# Nanobody substitutions against a TfoX/Sxy family protein

The target is a TfoX/Sxy family DNA transformation protein from Kaistia, possibly one domain of it.

Target sequence: MSDRPIRLVPGIGPTTAGWLEAVDIRFESDLRRIGAVEAYWRLKHRDPDRVSLNALWCLYAVIEDIPMRAVDAESKSRLRAQLDSGNP

Starting nanobody, numbered sequentially from its first residue: QVQLQESGGGLEQPGGSLRLSCATSGVTSSKYQMGWYRQAPGKQRELVATFIGGGRTLYADFVEGRFTISRDNAKNTVYLQMNGLRPEDTAVYYCHALRFSLDDDSEYQYWGQGTQVTVSS

Folding the sequences together gives this model.
């Protein structure tokens, strides 16, 4: 399986690619290894005013090989539960 | 009304230490991902340290183990212990609170007014 630079991965636009590169997620394999939630945290806390939950939906869709519009409410609820900071 | 109030900044010598505090009112701070950012003159605001979900923390690379974030939920307060201070740590330090809605895509984000940290050369 070839390892694409992140900006060439379908579903990742220029803005999201720039964010991912800034947090050292440079290749498709990096994103798949780290996972959507972990990648989202890196992006969010690097640029908390610009990064929104749409970035999380985008990253999840890429990892699951589905279009972003196919990320349903059940998946979003599961992802929001993983963001919950009630554990500390 | 949510308010974040930083304190503990000041002037220090290289190699010195400071402890920043962020008192939270209007919300329960333990429900938020609390963190610290800084902004030096002419630079963009940047992450220093923050709590995230799962009881985990993120630190910026420049911290290099010198700073430790902690919290006291009973006091609704988060701290940044800053050791080994360097002149490049000179900045305004801001407390930050972030929480996500459980029911939709809403986010709740608040910033403090900042506390000045100055490390003399």
């Amino acid at each position: 399986m070839s390892d694409r630079p992140i900006r060439l991965v379908p579903g990742i636009g220029p803005t999201t690619a720039g964010w991912l590169e800034a947090v050292d997620i440079r290749f498709e394999s990096d994103l798949r290894r780290i996972g959507a939630v972990e990648a989202y945290w890196r992006l969010k806390h690097r640029d908390p005013d610009r990064v929104s939950l749409n970035a999380l939906w985008c990253l999840y869709a890429v990892i699951e090989d589905i279009p972003m519009r196919a990320v349903d409410a059940e998946s979003k609820s599961r992802l929001r539960a993983q963001l919950d900071s009630g554990n500390p | 009304q949510v308010q974040l109030q930083e304190s503990g900044g000041g002037l220090e010598q290289p190699g010195g230490s400071l402890r920043l505090s962020c008192a939270t009112s209007g919300v329960t701070s333990s429900k938020y991902q609390m963190g610290w950012y800084r902004q030096a003159p002419g630079k963009q605001r940047e992450l220093v340290a923050t709590f995230i979900g799962g009881g985990r923390t993120l630190y910026a690379d420049f911290v290099e183990g010198r700073f430790t974030i902690s919290r006291d939920n009973a006091k609704n307060t988060v701290y940044l212990q800053m050791n080994g201070l360097r002149p490049e740590d000179t900045a305004v330090y801001y407390c930050h609170a972030l929480r996500f809605s459980l029911d939709d895509d809403s986010e709740y984000q608040y910033w403090g007014q900042g506390t000045q940290v100055t490390v003399s050369s």

All structures and binding effects here are computed estimates, not measurements, and only experiments could confirm them.

## Step 1: L58->V

Q: L58 lies in CDR2 of the binder, where it makes only marginal contact with the target's W41 and H45. What happens when L58->V trims this side chain while keeping it greasy?

A: The modelled interface improves, and V58 is carried forward. V58 now rests against H45. Nearby, the binder's R56 gains contact with the target's G86, including a hydrogen bond to its backbone, while Y37 gives up its hydrogen bonds to H45. A smaller side chain may simply fit this spot more easily.

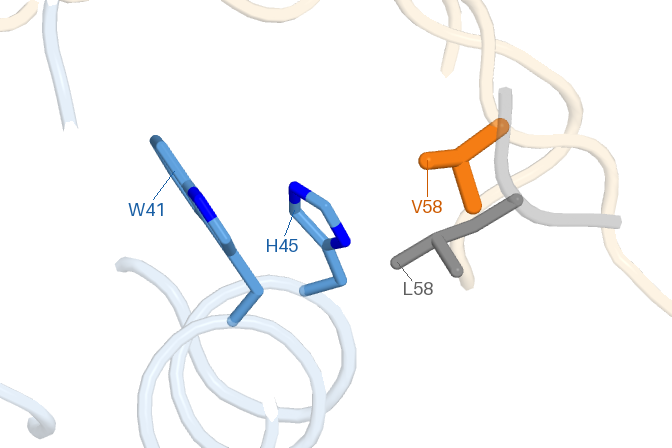
Close-up of L58->V, with the old side chain in gray, the new one in orange and the target's W41 and H45 in blue. Only one of the repeated predictions is pictured each time, with dashes for its possible hydrogen bonds; the text counts only contacts that most of the models share.

## Step 2: G55->F

Q: G55, also in CDR2, has no lasting contact with the target. What does G55->F do, putting a large aromatic ring where there was no side chain?

A: This substitution is computed to be favorable, and F55 joins the parent. Yet F55 itself touches nothing on the target. The binder's I52 gains contacts with H45 and G86, while V58 loses its packing on H45 and G53 loses a backbone hydrogen bond to G86. These mixed changes do not explain the gain.

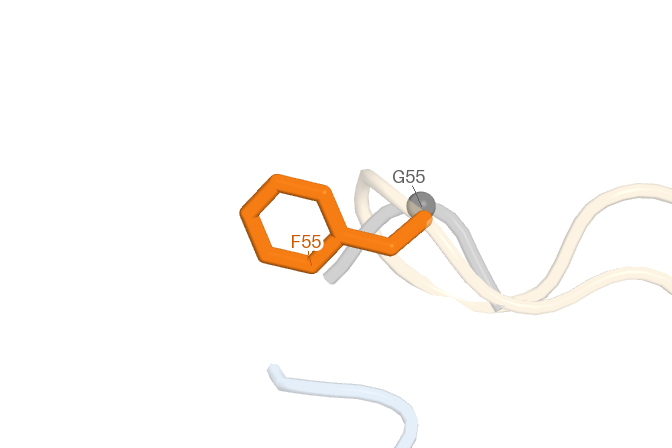
Close-up of G55->F, where no target residue is close enough to be drawn.

## Step 3: L98->M

Q: L98 in CDR3 packs against the target's W41 and the carbon chain of K44. Does L98->M, a swap between two greasy side chains of similar size, change the result?

A: The variant is inferior by the score, so the parent keeps L98. M98 still packs on both W41 and K44, so the contacts do not account for the drop. Methionine is the more flexible side chain, and holding it still may cost something.

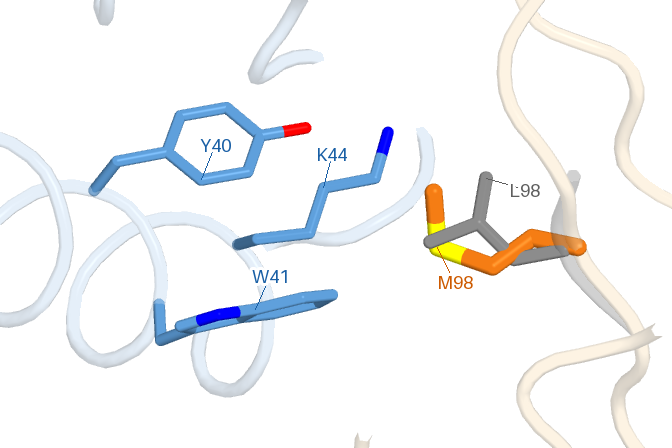
Close-up of L98->M, with the target's Y40, W41 and K44 drawn.

## Step 4: D105->W + E107->V

Q: Two CDR3 acids change together. D105 forms a salt bridge with the target's K76 and also hydrogen-bonds to and packs on W57. E107 forms a salt bridge with K44, hydrogen-bonds to the backbone of L53, and packs on S52 and L53. What follows from D105->W + E107->V?

A: The pair is predicted to weaken binding severely, and the parent stands. The model gives no trustworthy placement for this variant, so no new contacts can be read. A likely reason is that two negative charges facing lysines are gone, though the pair cannot show which loss matters more.

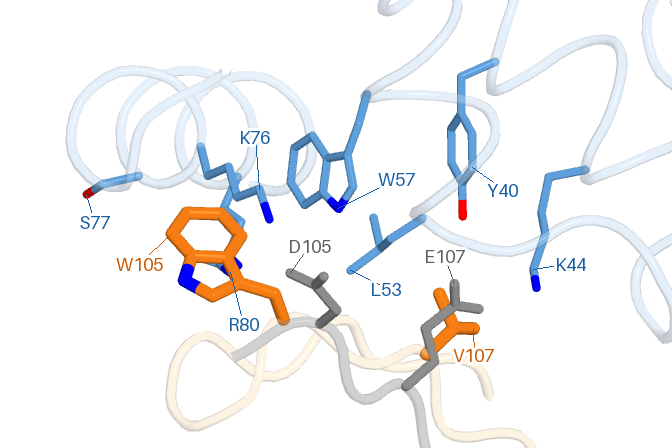
D105->W and E107->V laid onto the earlier design's pose, with the target's Y40, K44, L53, W57, K76, S77 and R80 drawn.

## Step 5: V58->L + E107->L

Q: V58 now sits only marginally near the target's H45, while E107 keeps its salt bridge with K44 and its contacts with S52 and L53. How does the parent respond to V58->L + E107->L?

A: The modelled interface deteriorates sharply, and neither substitution is kept. L107 packs on W41 and L53 but cannot pair with K44, while L58 comes only marginally near R42. Elsewhere, the binder's F100 loses its packing on Y40 and W41. The missing charge opposite K44 may be part of the cause, but the two effects are not separated.

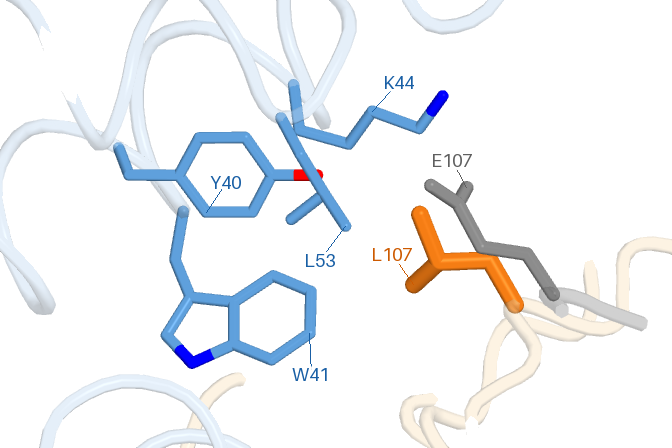
Close-up of E107->L, the old binder laid onto the new pose, with the target's Y40, W41, K44 and L53 drawn.

## Step 6: D104->S

Q: D104 in CDR3 reaches the target's R80 through a hydrogen bond from its backbone, not its side chain. Does D104->S, which removes a negative charge, matter?

A: It is predicted to be neutral, and the parent is left unchanged. S104 makes the same backbone hydrogen bond to R80. That fits the idea that the side chain here contributes little.

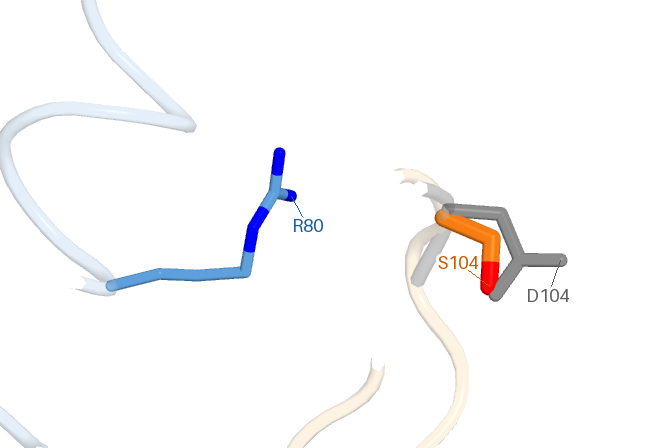
Close-up of D104->S, with the target's R80 drawn.

## Step 7: T50->N + G53->I

Q: Both residues belong to CDR2. T50 packs on the target's H45, and G53 lies loosely alongside L83, D84, S85 and G86. What is the effect of T50->N + G53->I?

A: The pair is computed to be strongly unfavorable and is dropped. New contacts do form: N50 hydrogen-bonds to H45, and I53 packs on D84 and makes a backbone hydrogen bond with G86. In exchange, I52 loses its packing on G86, and R56 loses its hydrogen bond to the G86 backbone. Bulk at position 53 may disturb its neighbors, but N50 could also be to blame.

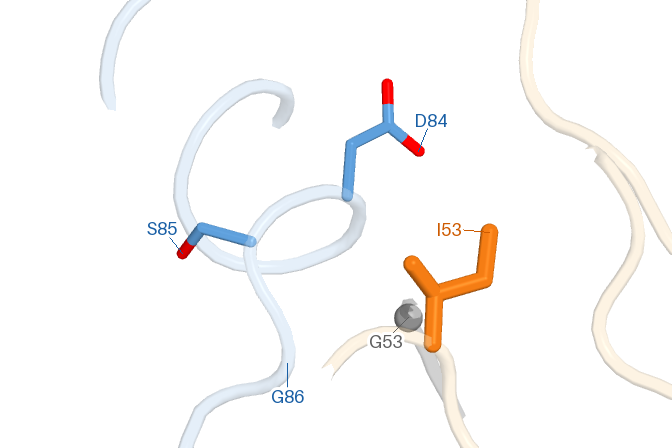
Close-up of G53->I, with the target's D84, S85 and G86 drawn.

## Step 8: L102->F + E107->Y

Q: L102 in CDR3 makes slight contact with the target's R80, and E107 holds K44 by a salt bridge. Can aromatic side chains serve at both places, as in L102->F + E107->Y?

A: By the score this variant is far inferior, and the parent remains. Its placement is too uncertain to describe new contacts. Tyrosine carries no negative charge for K44, which may explain part of the loss; the share due to F102 is unknown.

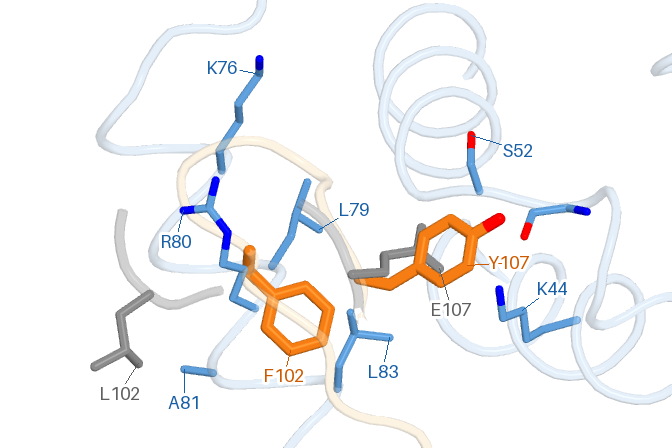
L102->F and E107->Y laid onto the earlier design's pose, with the target's K44, V51, S52, K76, L79, R80, A81 and L83 drawn.

## Step 9: S101->P

Q: S101 in CDR3 makes a backbone hydrogen bond to the target's R80. What does S101->P do to the loop around it?

A: The substitution is predicted to be deleterious, so S101 stays. P101 retains the bond to R80, and F100 and L102 gain packing on R80. However, D105 loses both its hydrogen bond to W57 and its packing there. Proline stiffens the backbone, which may shift the loop away from its preferred shape.

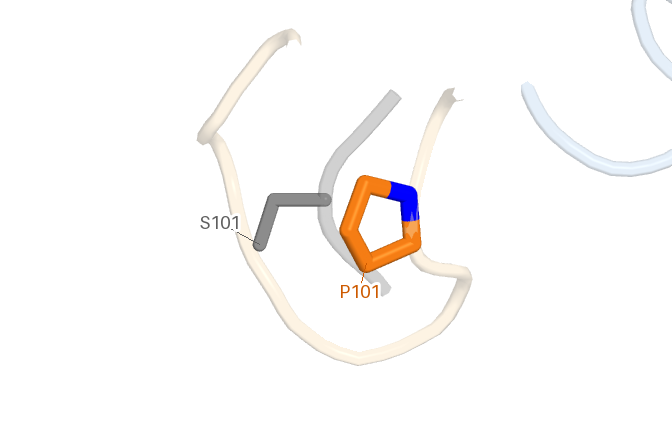
Close-up of S101->P, where no target residue is close enough to be drawn.

## Step 10: E107->I

Q: Here E107 changes alone. It forms a salt bridge with the target's K44, hydrogen-bonds to the backbone of L53, and packs on S52 and L53. What does E107->I cost or gain?

A: It is predicted to weaken binding by a large margin, and the parent keeps E107. No reliable placement emerges for the variant. Because nothing else changes, this loss belongs to position 107 itself, and the likely reason is that isoleucine can neither pair with K44 nor hydrogen-bond through its side chain.

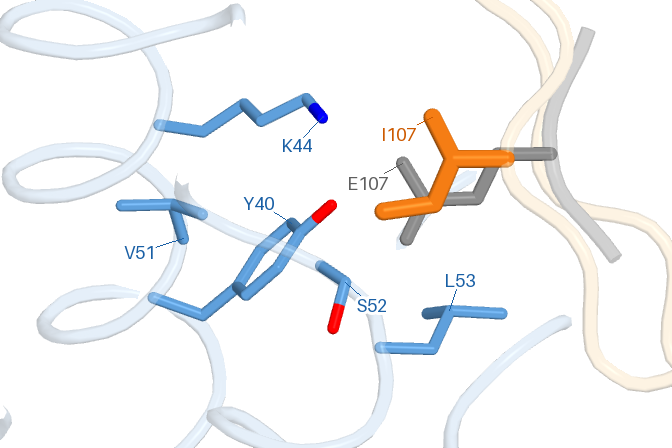
E107->I laid onto the earlier design's pose, with the target's Y40, K44, V51, S52 and L53 drawn.

## Step 11: G53->S

Q: G53 sits loosely beside the target's L83, D84, S85 and G86. Is there room for the small polar side chain of G53->S?

A: The modelled interface deteriorates greatly, and glycine is retained. S53 packs on S85, but the binder's R56 loses its salt bridge with the target's E38. Even a small side chain may crowd this stretch of CDR2.

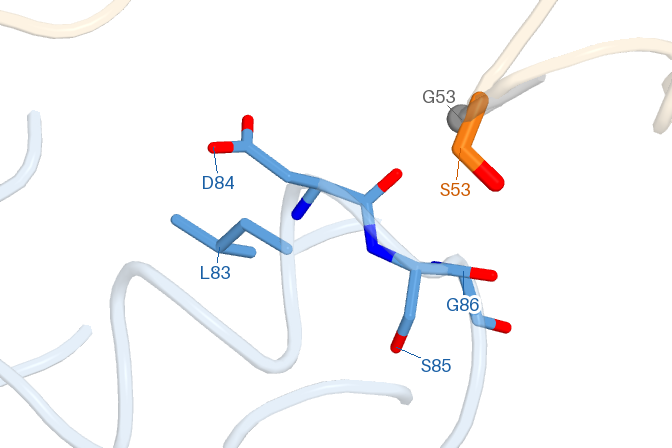
Close-up of G53->S, with the target's L83, D84, S85 and G86 drawn.

## Step 12: V58->W

Q: V58 makes marginal contact with the target's H45. Would the much larger aromatic surface of V58->W change its role?

A: This one is computed to be highly unfavorable, and V58 remains in the parent. W58 still makes only marginal contact with H45. Around it, T50 loses its packing on H45, R56 its salt bridge with E38, and Q109 its hydrogen bond to D49. Tryptophan is probably too large for this position.

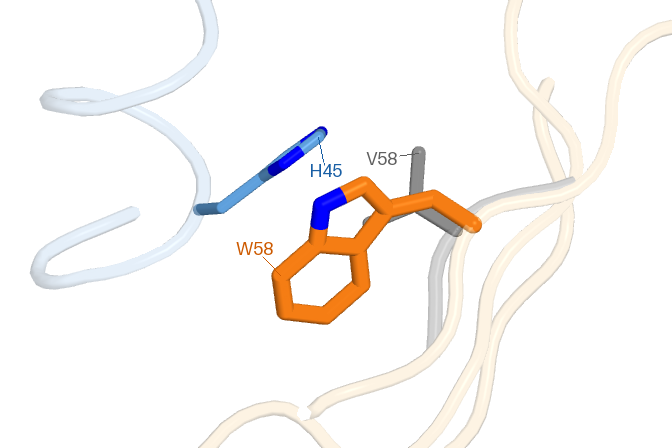
Close-up of V58->W, with the target's H45 drawn.

## Step 13: I52->K

Q: I52 in CDR2 packs on the target's W41, H45 and G86, not far from the acidic E38. What does I52->K bring by adding a positive charge?

A: The result is far inferior by the score, and the parent keeps I52. K52 does form a salt bridge with E38 and still packs on W41, but R56 loses its own salt bridge with E38 and its hydrogen bond to the G86 backbone. One charge pair seems to replace another, at the expense of greasy contact.

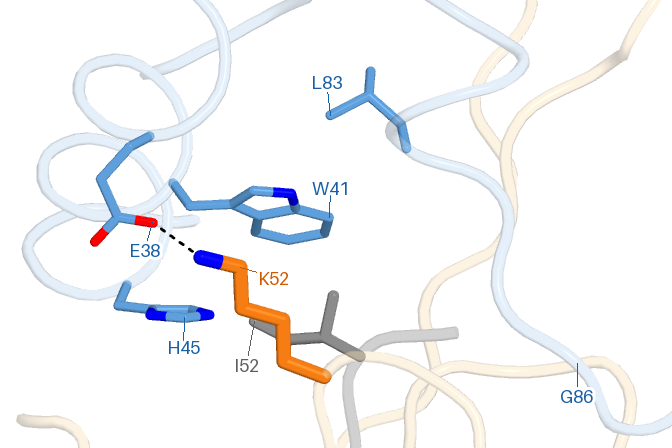
Close-up of I52->K, with the target's E38, W41, H45, L83 and G86 drawn.

## Step 14: R56->K + D104->E

Q: R56 in CDR2 forms a salt bridge with the target's E38 and hydrogen-bonds to the backbone of G86. D104 in CDR3 makes a backbone hydrogen bond to R80. Both charges are preserved in R56->K + D104->E, so is binding preserved too?

A: No: the pair is predicted to be strongly deleterious, and the parent is unchanged. K56 packs on G86 but no longer pairs with E38. E104 packs on K76 and keeps the bond to R80, while E107 loses its hydrogen bond to the L53 backbone. Lysine may be a poor stand-in for arginine here, though E104 could share the blame.

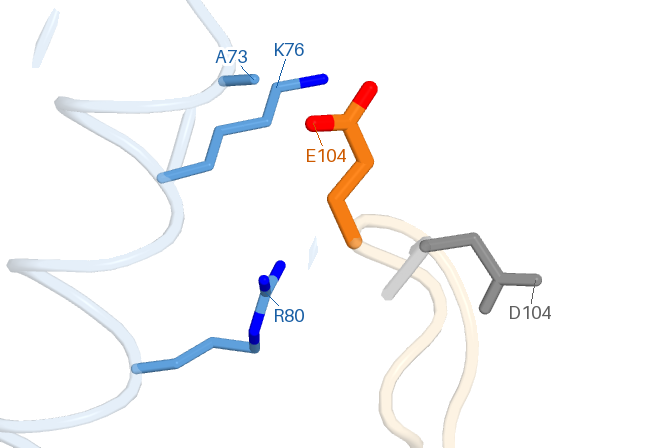
Close-up of D104->E, with the target's A73, K76 and R80 drawn.

## Step 15: G53->I

Q: The G53->I substitution from step 7 returns without its partner. G53 still lies loosely against the target's L83, D84, S85 and G86. What does isoleucine do by itself?

A: Alone, it is predicted to weaken binding badly, and G53 stays. I53 again packs on D84 and makes a backbone hydrogen bond with G86, while I52 loses its packing on G86. So I53 is enough to cause a large loss without N50, perhaps because its bulk is poorly tolerated.

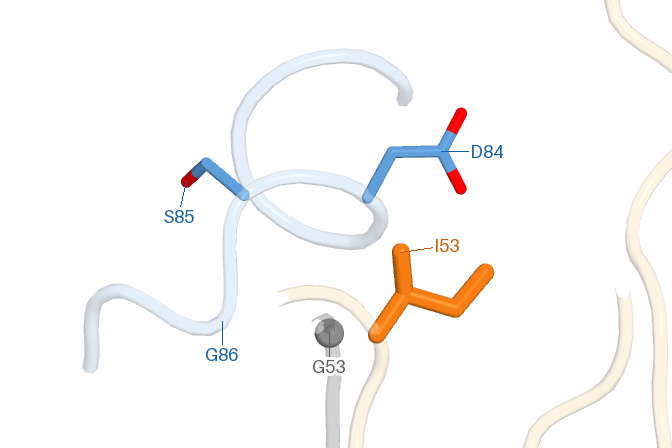
Close-up of G53->I, with the target's D84, S85 and G86 drawn.

## Step 16: Q33->H + L102->E

Q: Q33 in CDR1 packs on the target's W41, and L102 in CDR3 only grazes R80. What happens with Q33->H + L102->E?

A: The pair is predicted to be beneficial, and both residues enter the parent. H33 packs on W41 and D84, and E102 makes a backbone hydrogen bond to R80, while W111 loses a hydrogen bond to D49. An acidic residue near the positive R80 is plausibly helpful, but the pair does not reveal how much each substitution adds.

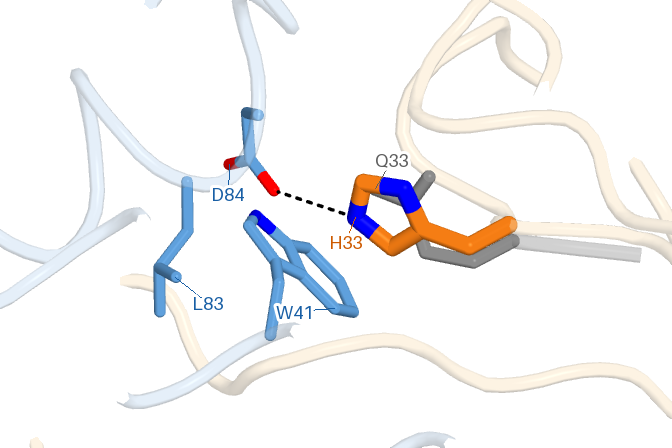
Close-up of Q33->H, with the target's W41, L83 and D84 drawn.

## Step 17: E107->P + Q109->N

Q: E107 forms a salt bridge with the target's K44, packs on S52 and hydrogen-bonds to the backbone of L53. Q109, at the end of CDR3, packs on P48 and hydrogen-bonds to its backbone and to D49. How does E107->P + Q109->N fare?

A: The modelled interface deteriorates drastically, and the parent is kept. The variant has no dependable placement. Proline cannot supply the charge that faces K44, which is probably one cause; the contribution of the shorter N109 stays unresolved.

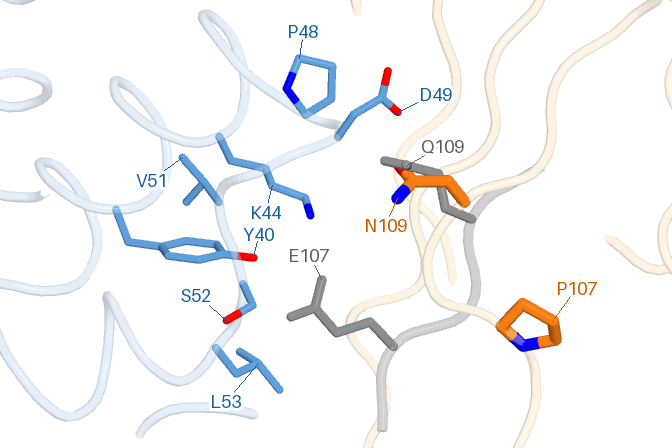
E107->P and Q109->N laid onto the earlier design's pose, with the target's Y40, K44, P48, D49, V51, S52 and L53 drawn.

## The final design

The best design is the parent after step 16, with Q33->H, G55->F, L58->V and L102->E. It is predicted to be far better than the starting nanobody.

Final sequence: QVQLQESGGGLEQPGGSLRLSCATSGVTSSKYHMGWYRQAPGKQRELVATFIGGFRTVYADFVEGRFTISRDNAKNTVYLQMNGLRPEDTAVYYCHALRFSEDDDSEYQYWGQGTQVTVSS

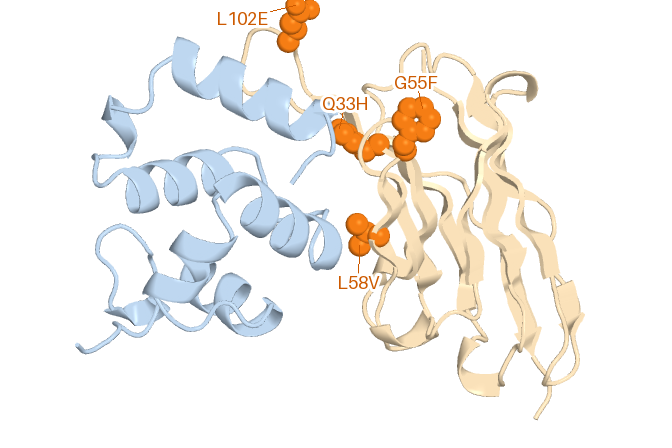
The whole final complex, with the target in pale blue, the binder in pale orange and the side chains that differ from the start as orange spheres.

## What this target wants from a binder

The predictions favor an acidic side chain at position 107, facing the target's K44. Isoleucine alone is far worse there, and every pair that removes the glutamate also fails. D105, which faces K76, looks like a second charge worth keeping, although it is only tested alongside a change at 107. R56 pairs with E38, and arginine seems preferable to lysine, with the doubt that D104 changes in the same step.

CDR2 needs a greasy residue at 52 to lie on W41, H45 and G86; a lysine there is strongly disfavored despite its salt bridge. Position 53 favors glycine, since both serine and isoleucine fail on their own. Position 58 favors compact valine over leucine in the starting design, and tryptophan is far worse. Phenylalanine at 55 helps in the predictions without touching the target, so its benefit should not be read as a contact.

In CDR3, leucine is favored over methionine at 98, beside W41 and K44, and serine over proline at 101. F100 packs among Y40, W41, L53 and L83 and is never varied, so its importance is only suggested. Position 104 tolerates serine, in keeping with its backbone bond to R80. H33 and E102 are favored together, with their separate worth unknown.

The main things to avoid are losing the acid opposite K44, adding any side chain tried at 53, and putting bulk at 58. New contacts alone are a weak guide: several variants gain some and are still predicted to bind less well.